# Variants of a minibinder against a Bacilli AAA domain-containing protein

A phenylalanine on a helix of the target, an AAA domain-containing protein from Bacilli, marks the binding site, where hydrophobic side chains lie beside loops rich in charged residues. All structures and effects described here are model-based predictions, untested by experiment.

Target sequence: MKIKEGNYLKTLTVNIEKGGTGKSSTVYNVAEKVSKIASVLLIDQDKSGNLTDRYSKYDYGLMKDENKISNLYKGKNLEPIHIHKNLDLLAGGHELADMEDFIRDKPNNRLILFSWFVKNIEVLQKKYDYIFIDTHNDTSLITQNAWAVSDIILGVSDPSMDGFKALLKLGRDIDTLRKELVEVRTGESYLIADYYFIGNKVKHNTNSSKEFLEIISKEPNYLGYIPDKELINTANLEMIPLVEYSENKELYNKHKNFFNQTWKVYDTILNKLNGSDQ

Starting binder, 72 residues: SRERAILRELYRALAIRGRPSDPGDPSGLTFVFQPGDDPDVLSEDELERRSGLSPSSFRAVYQFAARRARDR

Co-folded model of the target and the binder:
Amino acid sequence: MKIKEGNYLKTLTVNIEKGGTGKSSTVYNVAEKVSKIASVLLIDQDKSGNLTDRYSKYDYGLMKDENKISNLYKGKNLEPIHIHKNLDLLAGGHELADMEDFIRDKPNNRLILFSWFVKNIEVLQKKYDYIFIDTHNDTSLITQNAWAVSDIILGVSDPSMDGFKALLKLGRDIDTLRKELVEVRTGESYLIADYYFIGNKVKHNTNSSKEFLEIISKEPNYLGYIPDKELINTANLEMIPLVEYSENKELYNKHKNFFNQTWKVYDTILNKLNGSDQ
Amino acid sequence: SRERAILRELYRALAIRGRPSDPGDPSGLTFVFQPGDDPDVLSEDELERRSGLSPSSFRAVYQFAARRARDR
């Protein structure tokens, strides 16, 4: 896995308006692999807290309000949790459920996270090479805040027609917000993200996966697929990232094709993210 | 031009940073839009002066703007 030389901060958000696609697992495993070689901030903008829950085994003490991204939407300060070398977290969870209503009437309510990035950009650029943002499976104001700071929005779909339709809808929703967030004096949008997507949980020999791949592979923004593998379920239950499993040579060799395909997709995503400076 | 694209993005970043719900907000936001501002002619020096940011903070916002400003 390669990082971009000349390390300007890069921000990737994962999203899809559909449950069960493995979106949070994907951002978790990308971030953990990247953290082996670069500094990462994870932001969990999901009221379900699935990304945050992956770190429940770490002893970071009692979680403070400033450790939670919801504190930003309350107009208060943030203090990321230090998880391990090269990885910090702004936690998600149930407090986000109330933030949609709390910010609904505030000015620039889709640019609150953007404003925080600008106010803190000197610190963020010194500390982190990447920010990865997980979102709820919706298009709420909270989710739109993540889109507005992103260099790339990545759709993550399971191999179903409903998943493919959700990827197309996400693209339309991003385009709609891009048109709505136009700054009047410049005539240009605050939302500059490029949209790409991947398939996830793809099985080699099912008709649904074959049909899905046939359709999605025609899309210019398609970056590849991650295979379905029982190892993923085991890793999820044990709260151990795939990159740690791959460090066991016997296990890596047993699942070599899975790791090679998965790493190739991660590298493709990072190449797009790093190339967004050009 | 690339420099002009960067300066327009810098203007947008400074504008949202300096737009609380009240222009007189004591939160330390110092960038104030003036009637008749034209982002296509505002200079980097003028934007820095209006921002009220330290040189290191302004450079960081400039780099953020440059990152986001792509010829499209």

The binder's first and third helices cover that phenylalanine, target F114, and its neighbours V118 and I121. The first helix also meets the target loop from E183 to Y190, while the third reaches target D151 and D194. Each variant is made from the running best, initially the starting binder, and compared with it.

## 1. Position 68

Introducing R to D at position 68 into the binder greatly lowers its predicted affinity for the target. Binder R68, on the third helix, lies against target F114 and I192 and hydrogen-bonds to the Y190 backbone. With D68, the binder cannot be placed reliably. Aspartate probably lacks both the reach and the hydrogen-bond donors needed here.

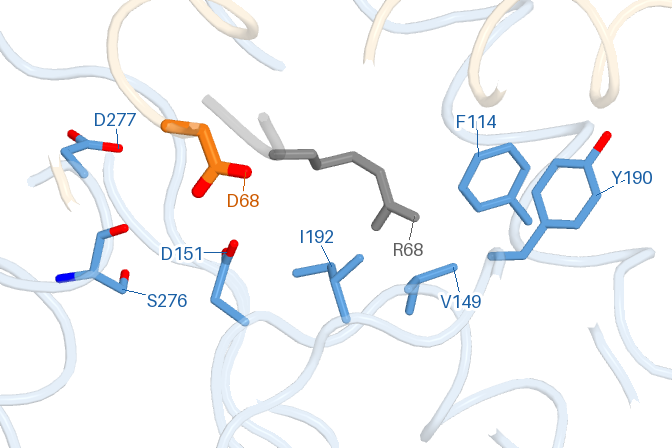
R to D at position 68, overlaid on the earlier pose near target F114, Y190 and I192, with the old side chain gray, the new one orange and target residues blue. The close-ups each come from a single predicted structure, whose polar contacts are dashed; only those that persist from model to model count as bonds in the text.

## 2. Position 71

Relative to the running best, D to R at position 71 makes the predicted interaction stronger. Binder D71, late in the third helix, has no stable partner. In a shifted pose, R71 forms salt bridges with target D151 and D194, contacts I192 and hydrogen-bonds to S276 and the D151 backbone. Reversing the charge plausibly suits this acidic patch. The edit is carried forward.

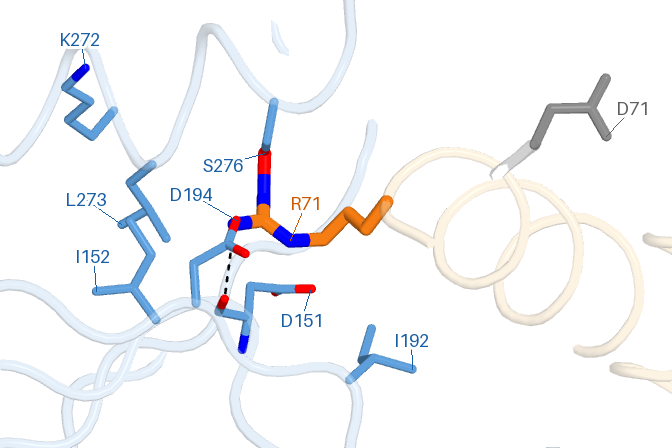
D to R at position 71 near target D151, I192 and D194, with the old binder overlaid on the new pose.

## 3. Position 71

Of the running best and the variant with R to L at position 71, neither is predicted to bind better. Leucine stays against target D151 and I192 but gives up arginine's salt bridges and hydrogen bonds. The preceding gain may therefore owe more to removing aspartate, or to covering I192, than to charge pairing. The binder keeps R71.

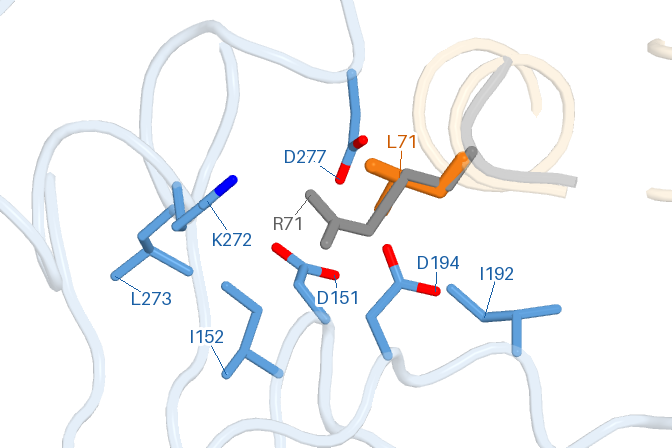
R to L at position 71, with target D151, I192 and D194.

## 4. Position 60

A change is made to the binder: A to L at position 60. The predicted outcome is a large decline in binding. Binder A60, on the third helix, sits against target I121 and E122, and the leucine variant has no dependable pose. A branched side chain may fit poorly where the helices meet.

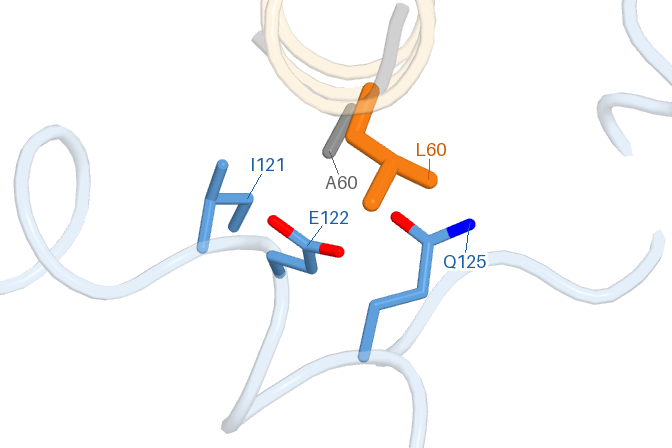
A to L at position 60, with target I121, E122 and Q125.

## 5. Positions 12, 26 and 72

Together, R to L at position 12, P to S at position 26 and R to P at position 72 greatly weaken predicted binding. On the first helix, L12 still contacts target E183, E188 and Y190 but loses hydrogen bonds to T186 and Y190. At the binder's end, P72 gives up contacts with target E188, S189 and I192, including a salt bridge. Loop position 26 loses only a glancing contact. The pose shifts, and no single edit can be blamed.

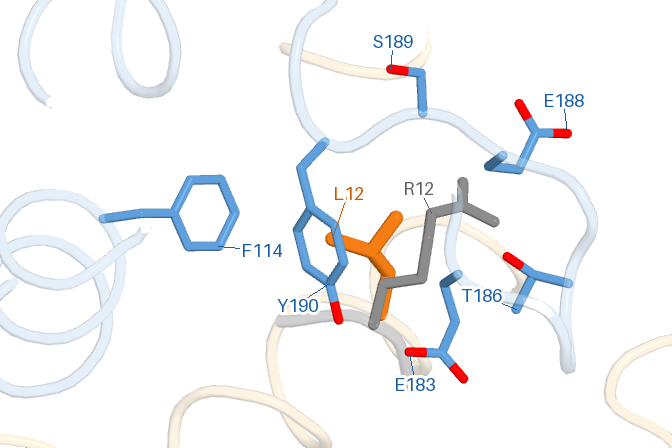
R to L at position 12, with target F114, E183, E188 and Y190.

## 6. Position 8

Introducing R to K at position 8 keeps the binder's predicted affinity about the same. Either side chain rests against target T186 from the first helix, consistent with an exchange between long, positively charged residues. The binder keeps R8.

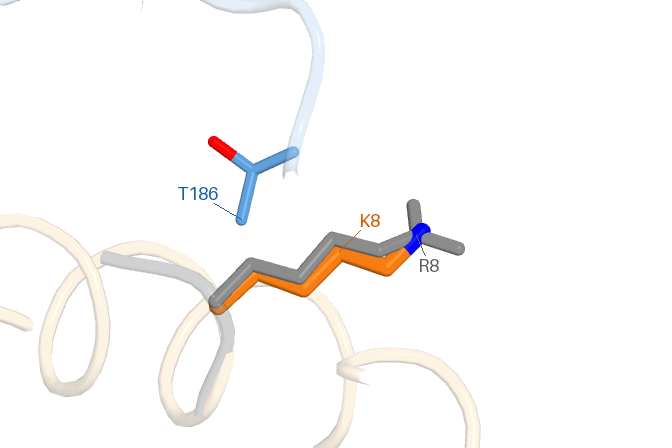
R to K at position 8, with target T186.

## 7. Position 17

Relative to the running best, R to A at position 17 makes the modelled interaction stronger. On the first helix, alanine retains contact with target V118 and K119 and adds S115, while binder D25 comes to lie against target K119. Removing a long, positive side chain beside that lysine probably lets the surfaces settle together. The edit is carried forward.

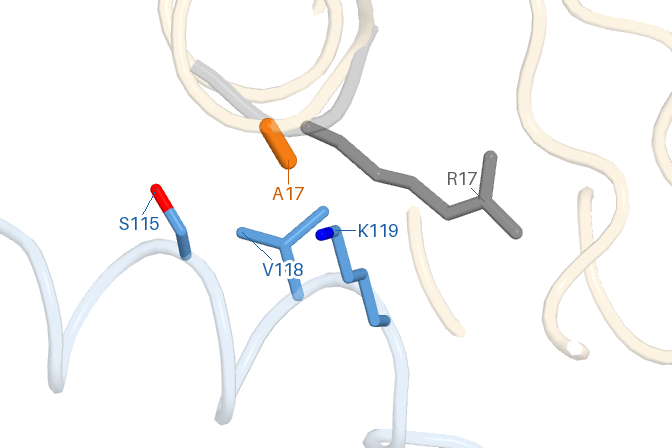
R to A at position 17, with target S115, V118 and K119.

## 8. Positions 17, 25 and 60

Between the running best and the variant with A to L at position 17, D to S at position 25 and A to I at position 60, the better predicted binder is the running best, by far. Binder L17 loses target S115, and loop residue S25 loses the salt bridge to target K119. Binder I60 still meets target I121 and E122. The earlier leucine result makes position 60 a suspect, although all three edits may contribute.

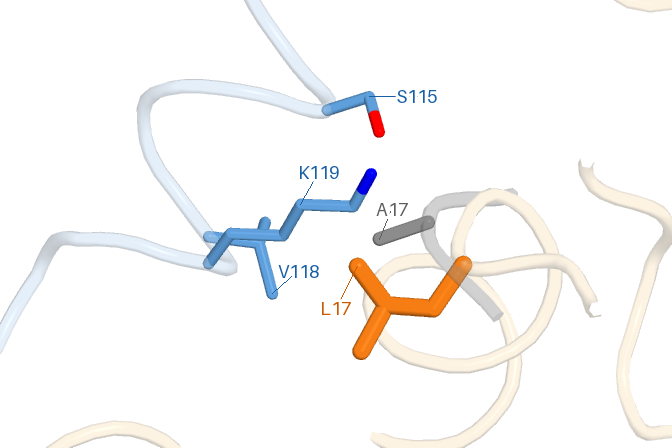
A to L at position 17, with target S115, V118 and K119.

## 9. Positions 12, 33 and 70

Three changes are made: R to E at position 12, F to Y at position 33 and R to P at position 70. The expected outcome is a decline in binding. Binder E12 keeps hydrogen bonds to target T186 and Y190 but loses the salt bridge to E188. Loop residue Y33 contacts target R185, as phenylalanine does. Binder P70 loses target D277 and Q278 and may distort the third helix, since neighbouring R71 also leaves target D151 and I192. These effects cannot be separated.

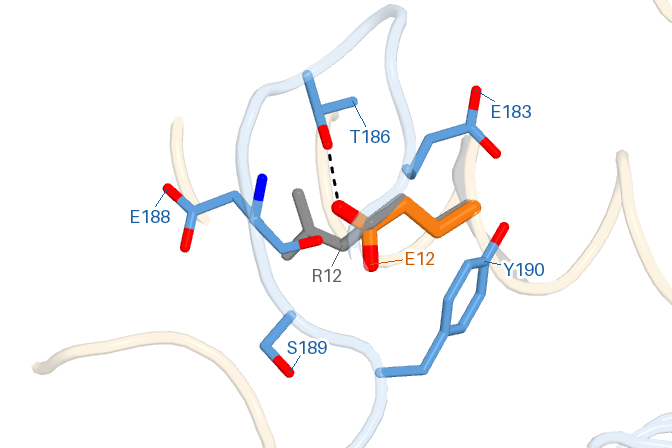
R to E at position 12, with target T186, E188 and Y190.

## 10. Positions 12, 59 and 60

Combining R to V at position 12, R to F at position 59 and A to V at position 60 sharply weakens predicted binding. Binder V12 stays on the target loop without arginine's hydrogen bonds or salt bridge. On the third helix, F59 gains contact with target M1, and V60 adds target Q125. Lost polar bonds or branching at position 60 could outweigh these additions.

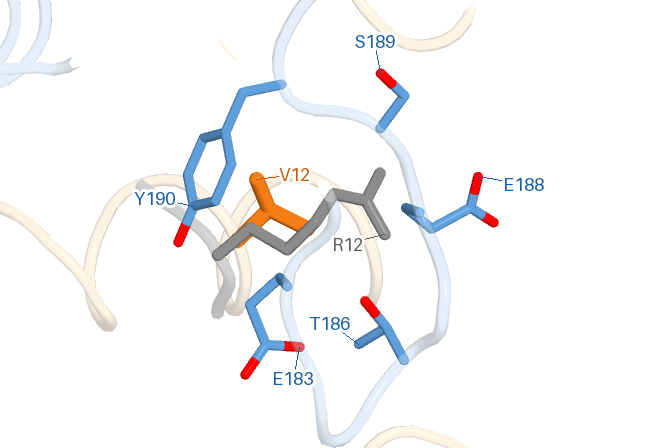
R to V at position 12, with target E183, T186 and Y190.

## 11. Position 35

Introducing P to T at position 35 leaves predicted affinity essentially as it is. This binder loop proline only grazes target R185, and threonine finds no lasting partner, suggesting a peripheral position. The binder keeps P35.

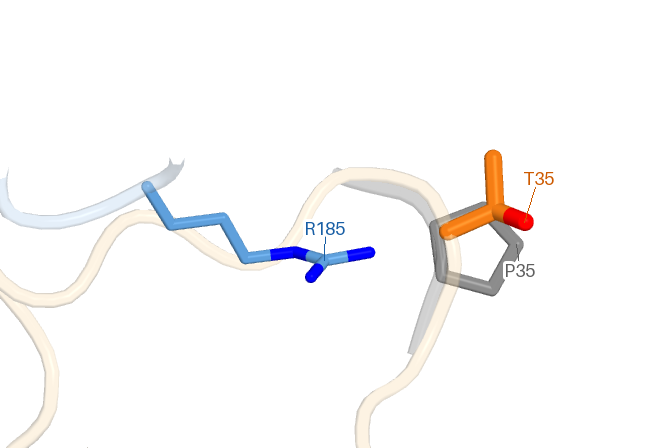
P to T at position 35, with target R185.

## 12. Position 60

Relative to the running best, A to H at position 60 makes the computed interaction neither stronger nor weaker. Histidine preserves contact with target I121 and E122 and adds hydrogen bonding to Q125. Size alone thus cannot explain the leucine result; a flat, polar ring may be accommodated where a branched aliphatic group is not. The binder keeps A60.

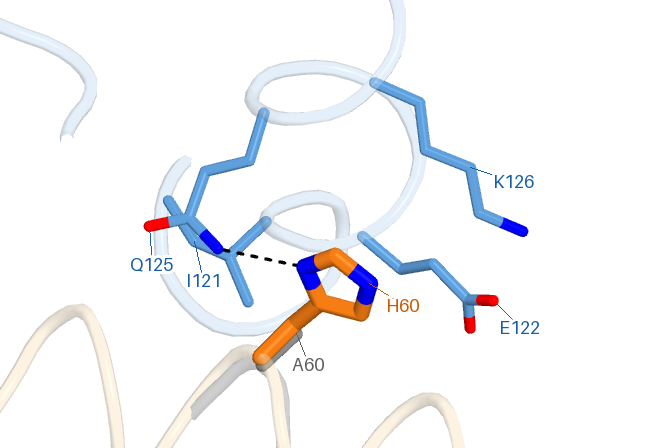
A to H at position 60, with target I121, E122 and Q125.

## 13. Positions 12, 20 and 33

Of the running best and the variant with R to M at position 12, P to M at position 20 and F to A at position 33, the better predicted binder is the variant. Binder M12 lies along target E183, T186, E188 and Y190, losing arginine's polar side-chain bonds but keeping the backbone hydrogen bond to Y190. At the end of the first helix, where P20 has no regular partner, M20 reaches target N108, L111, I112 and S115 and makes a backbone hydrogen bond with K119. Binder A33 loses target R185. The added hydrophobic contact at position 20 is a plausible cause, though no variant isolates it. All three edits are carried forward.

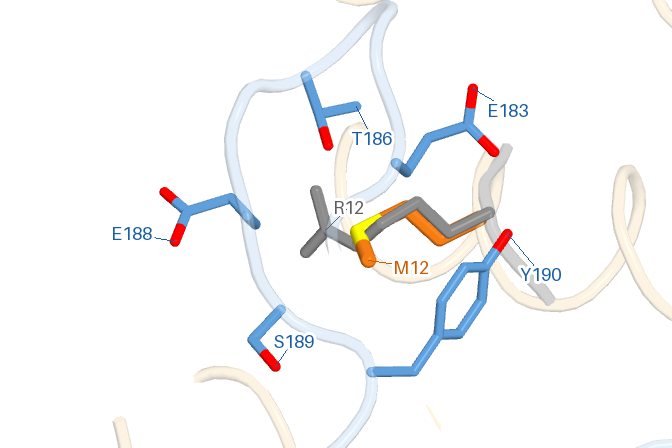
R to M at position 12, with target E183, T186, E188 and Y190.

## 14. Position 16

The binder receives I to A at position 16. The predicted outcome is no appreciable change. This first-helix residue loses target N108 and L111 but retains F114 and Y190. A new backbone hydrogen bond to target S115 may offset the smaller surface. The binder keeps I16.

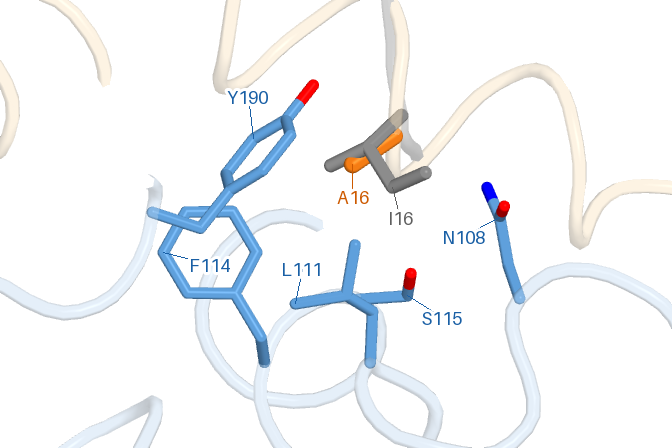
I to A at position 16, with target N108, L111, F114, S115 and Y190.

## 15. Positions 13, 17 and 60

Together, A to I at position 13, A to R at position 17 and A to L at position 60 greatly weaken modelled binding. Binder I13 keeps target F114 and V118, R17 returns a positive charge beside target K119, and L60 trades target I121 for I3. Binder S21, D25 and S27 also lose interactions with target K119. Both R17 and L60 fare worse than alanine in single-edit comparisons and probably contribute, leaving the effect of I13 unknown.

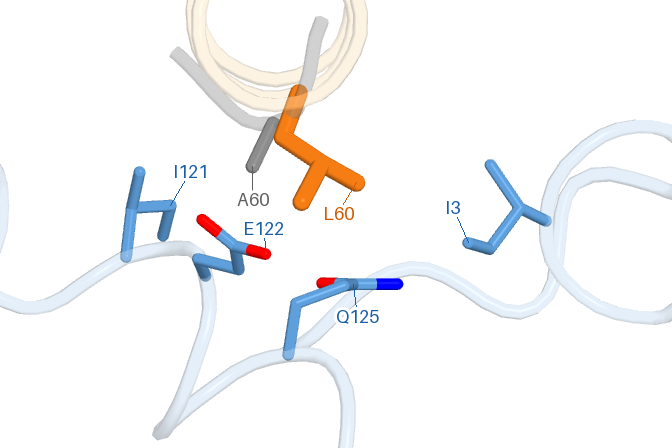
A to L at position 60, with target I3, I121 and E122.

## 16. Positions 13, 16 and 61

Introducing A to S at position 13, I to L at position 16 and V to I at position 61 keeps predicted affinity roughly level. Binder S13 retains target V118 but loses F114. Binder L16 keeps isoleucine's partners, and I61 on the third helix still meets target V118 and I121. These conservative edits appear tolerated together, and the running best is unchanged.

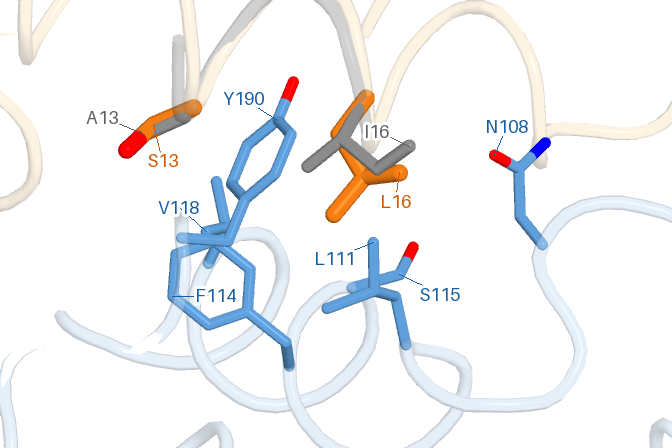
I to L at position 16 and A to S at position 13, with target L111, F114, V118 and Y190.

## 17. Positions 11, 17 and 68

Relative to the running best, Y to W at position 11, A to N at position 17 and R to W at position 68 make the predicted interaction much weaker. Before the edits, binder Y11 contacts target R185, A17 meets target V118, and R68 engages target F114, Y190 and I192. The variant yields no trustworthy pose, so its contacts cannot explain the result. Losing R68 is a plausible cause, given the aspartate variant, but the other edits may share the blame.

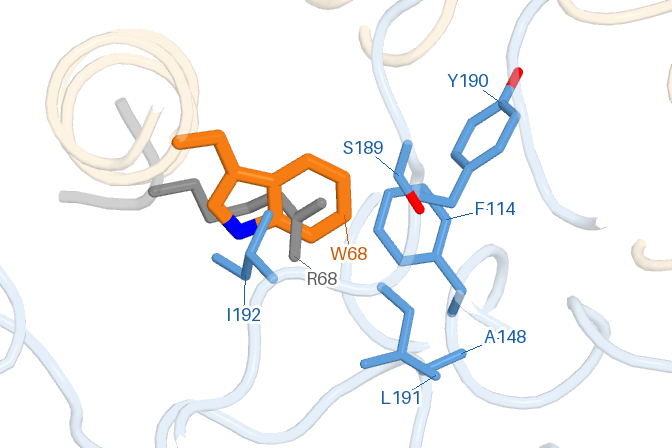
R to W at position 68, with target F114, Y190 and I192.

## The overall best and what the target favors

The overall best is variant 13, predicted to bind far better than the start. It differs from the starting binder in carrying M12, A17, M20, A33 and R71.

Final sequence: SRERAILRELYMALAIAGRMSDPGDPSGLTFVAQPGDDPDVLSEDELERRSGLSPSSFRAVYQFAARRARRR

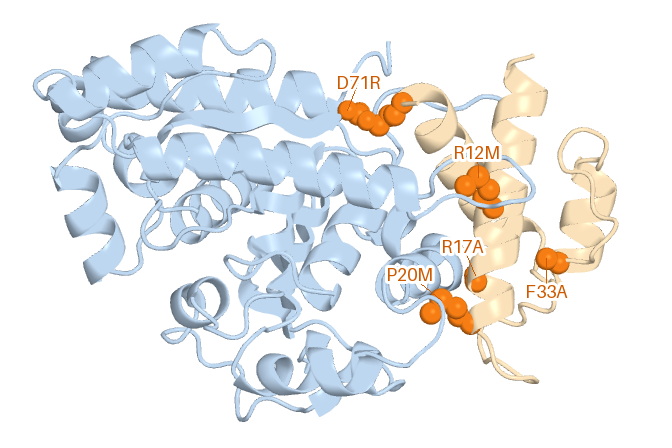
The final complex, with the target pale blue, the binder pale orange and side chains that differ from the start as orange spheres.

The predictions favor a binder that covers target F114, V118 and I121 with a largely nonpolar face, here A13, I16, V61 and F64, with some latitude at positions 13, 16 and 61. Alanine suits binder positions 17 and 60, close against the target helix, and histidine is also tolerated at 60. Methionines at 12 and 20, reaching target Y190 and the L111 region respectively, are favored as a set with binder A33.

Near the binder's end, the predictions favor arginine at 68, which combines a long nonpolar stem with a hydrogen bond to the target backbone. Position 71 does about equally well with arginine or leucine, both of which reach target I192.

The predictions disfavor aspartate at binder positions 68 and 71, arginine at 17 beside target K119, and leucine at 60. Valine or isoleucine at 60, tryptophan at 68 and proline at 70 or 72 also warrant caution, although that evidence comes only from combined edits.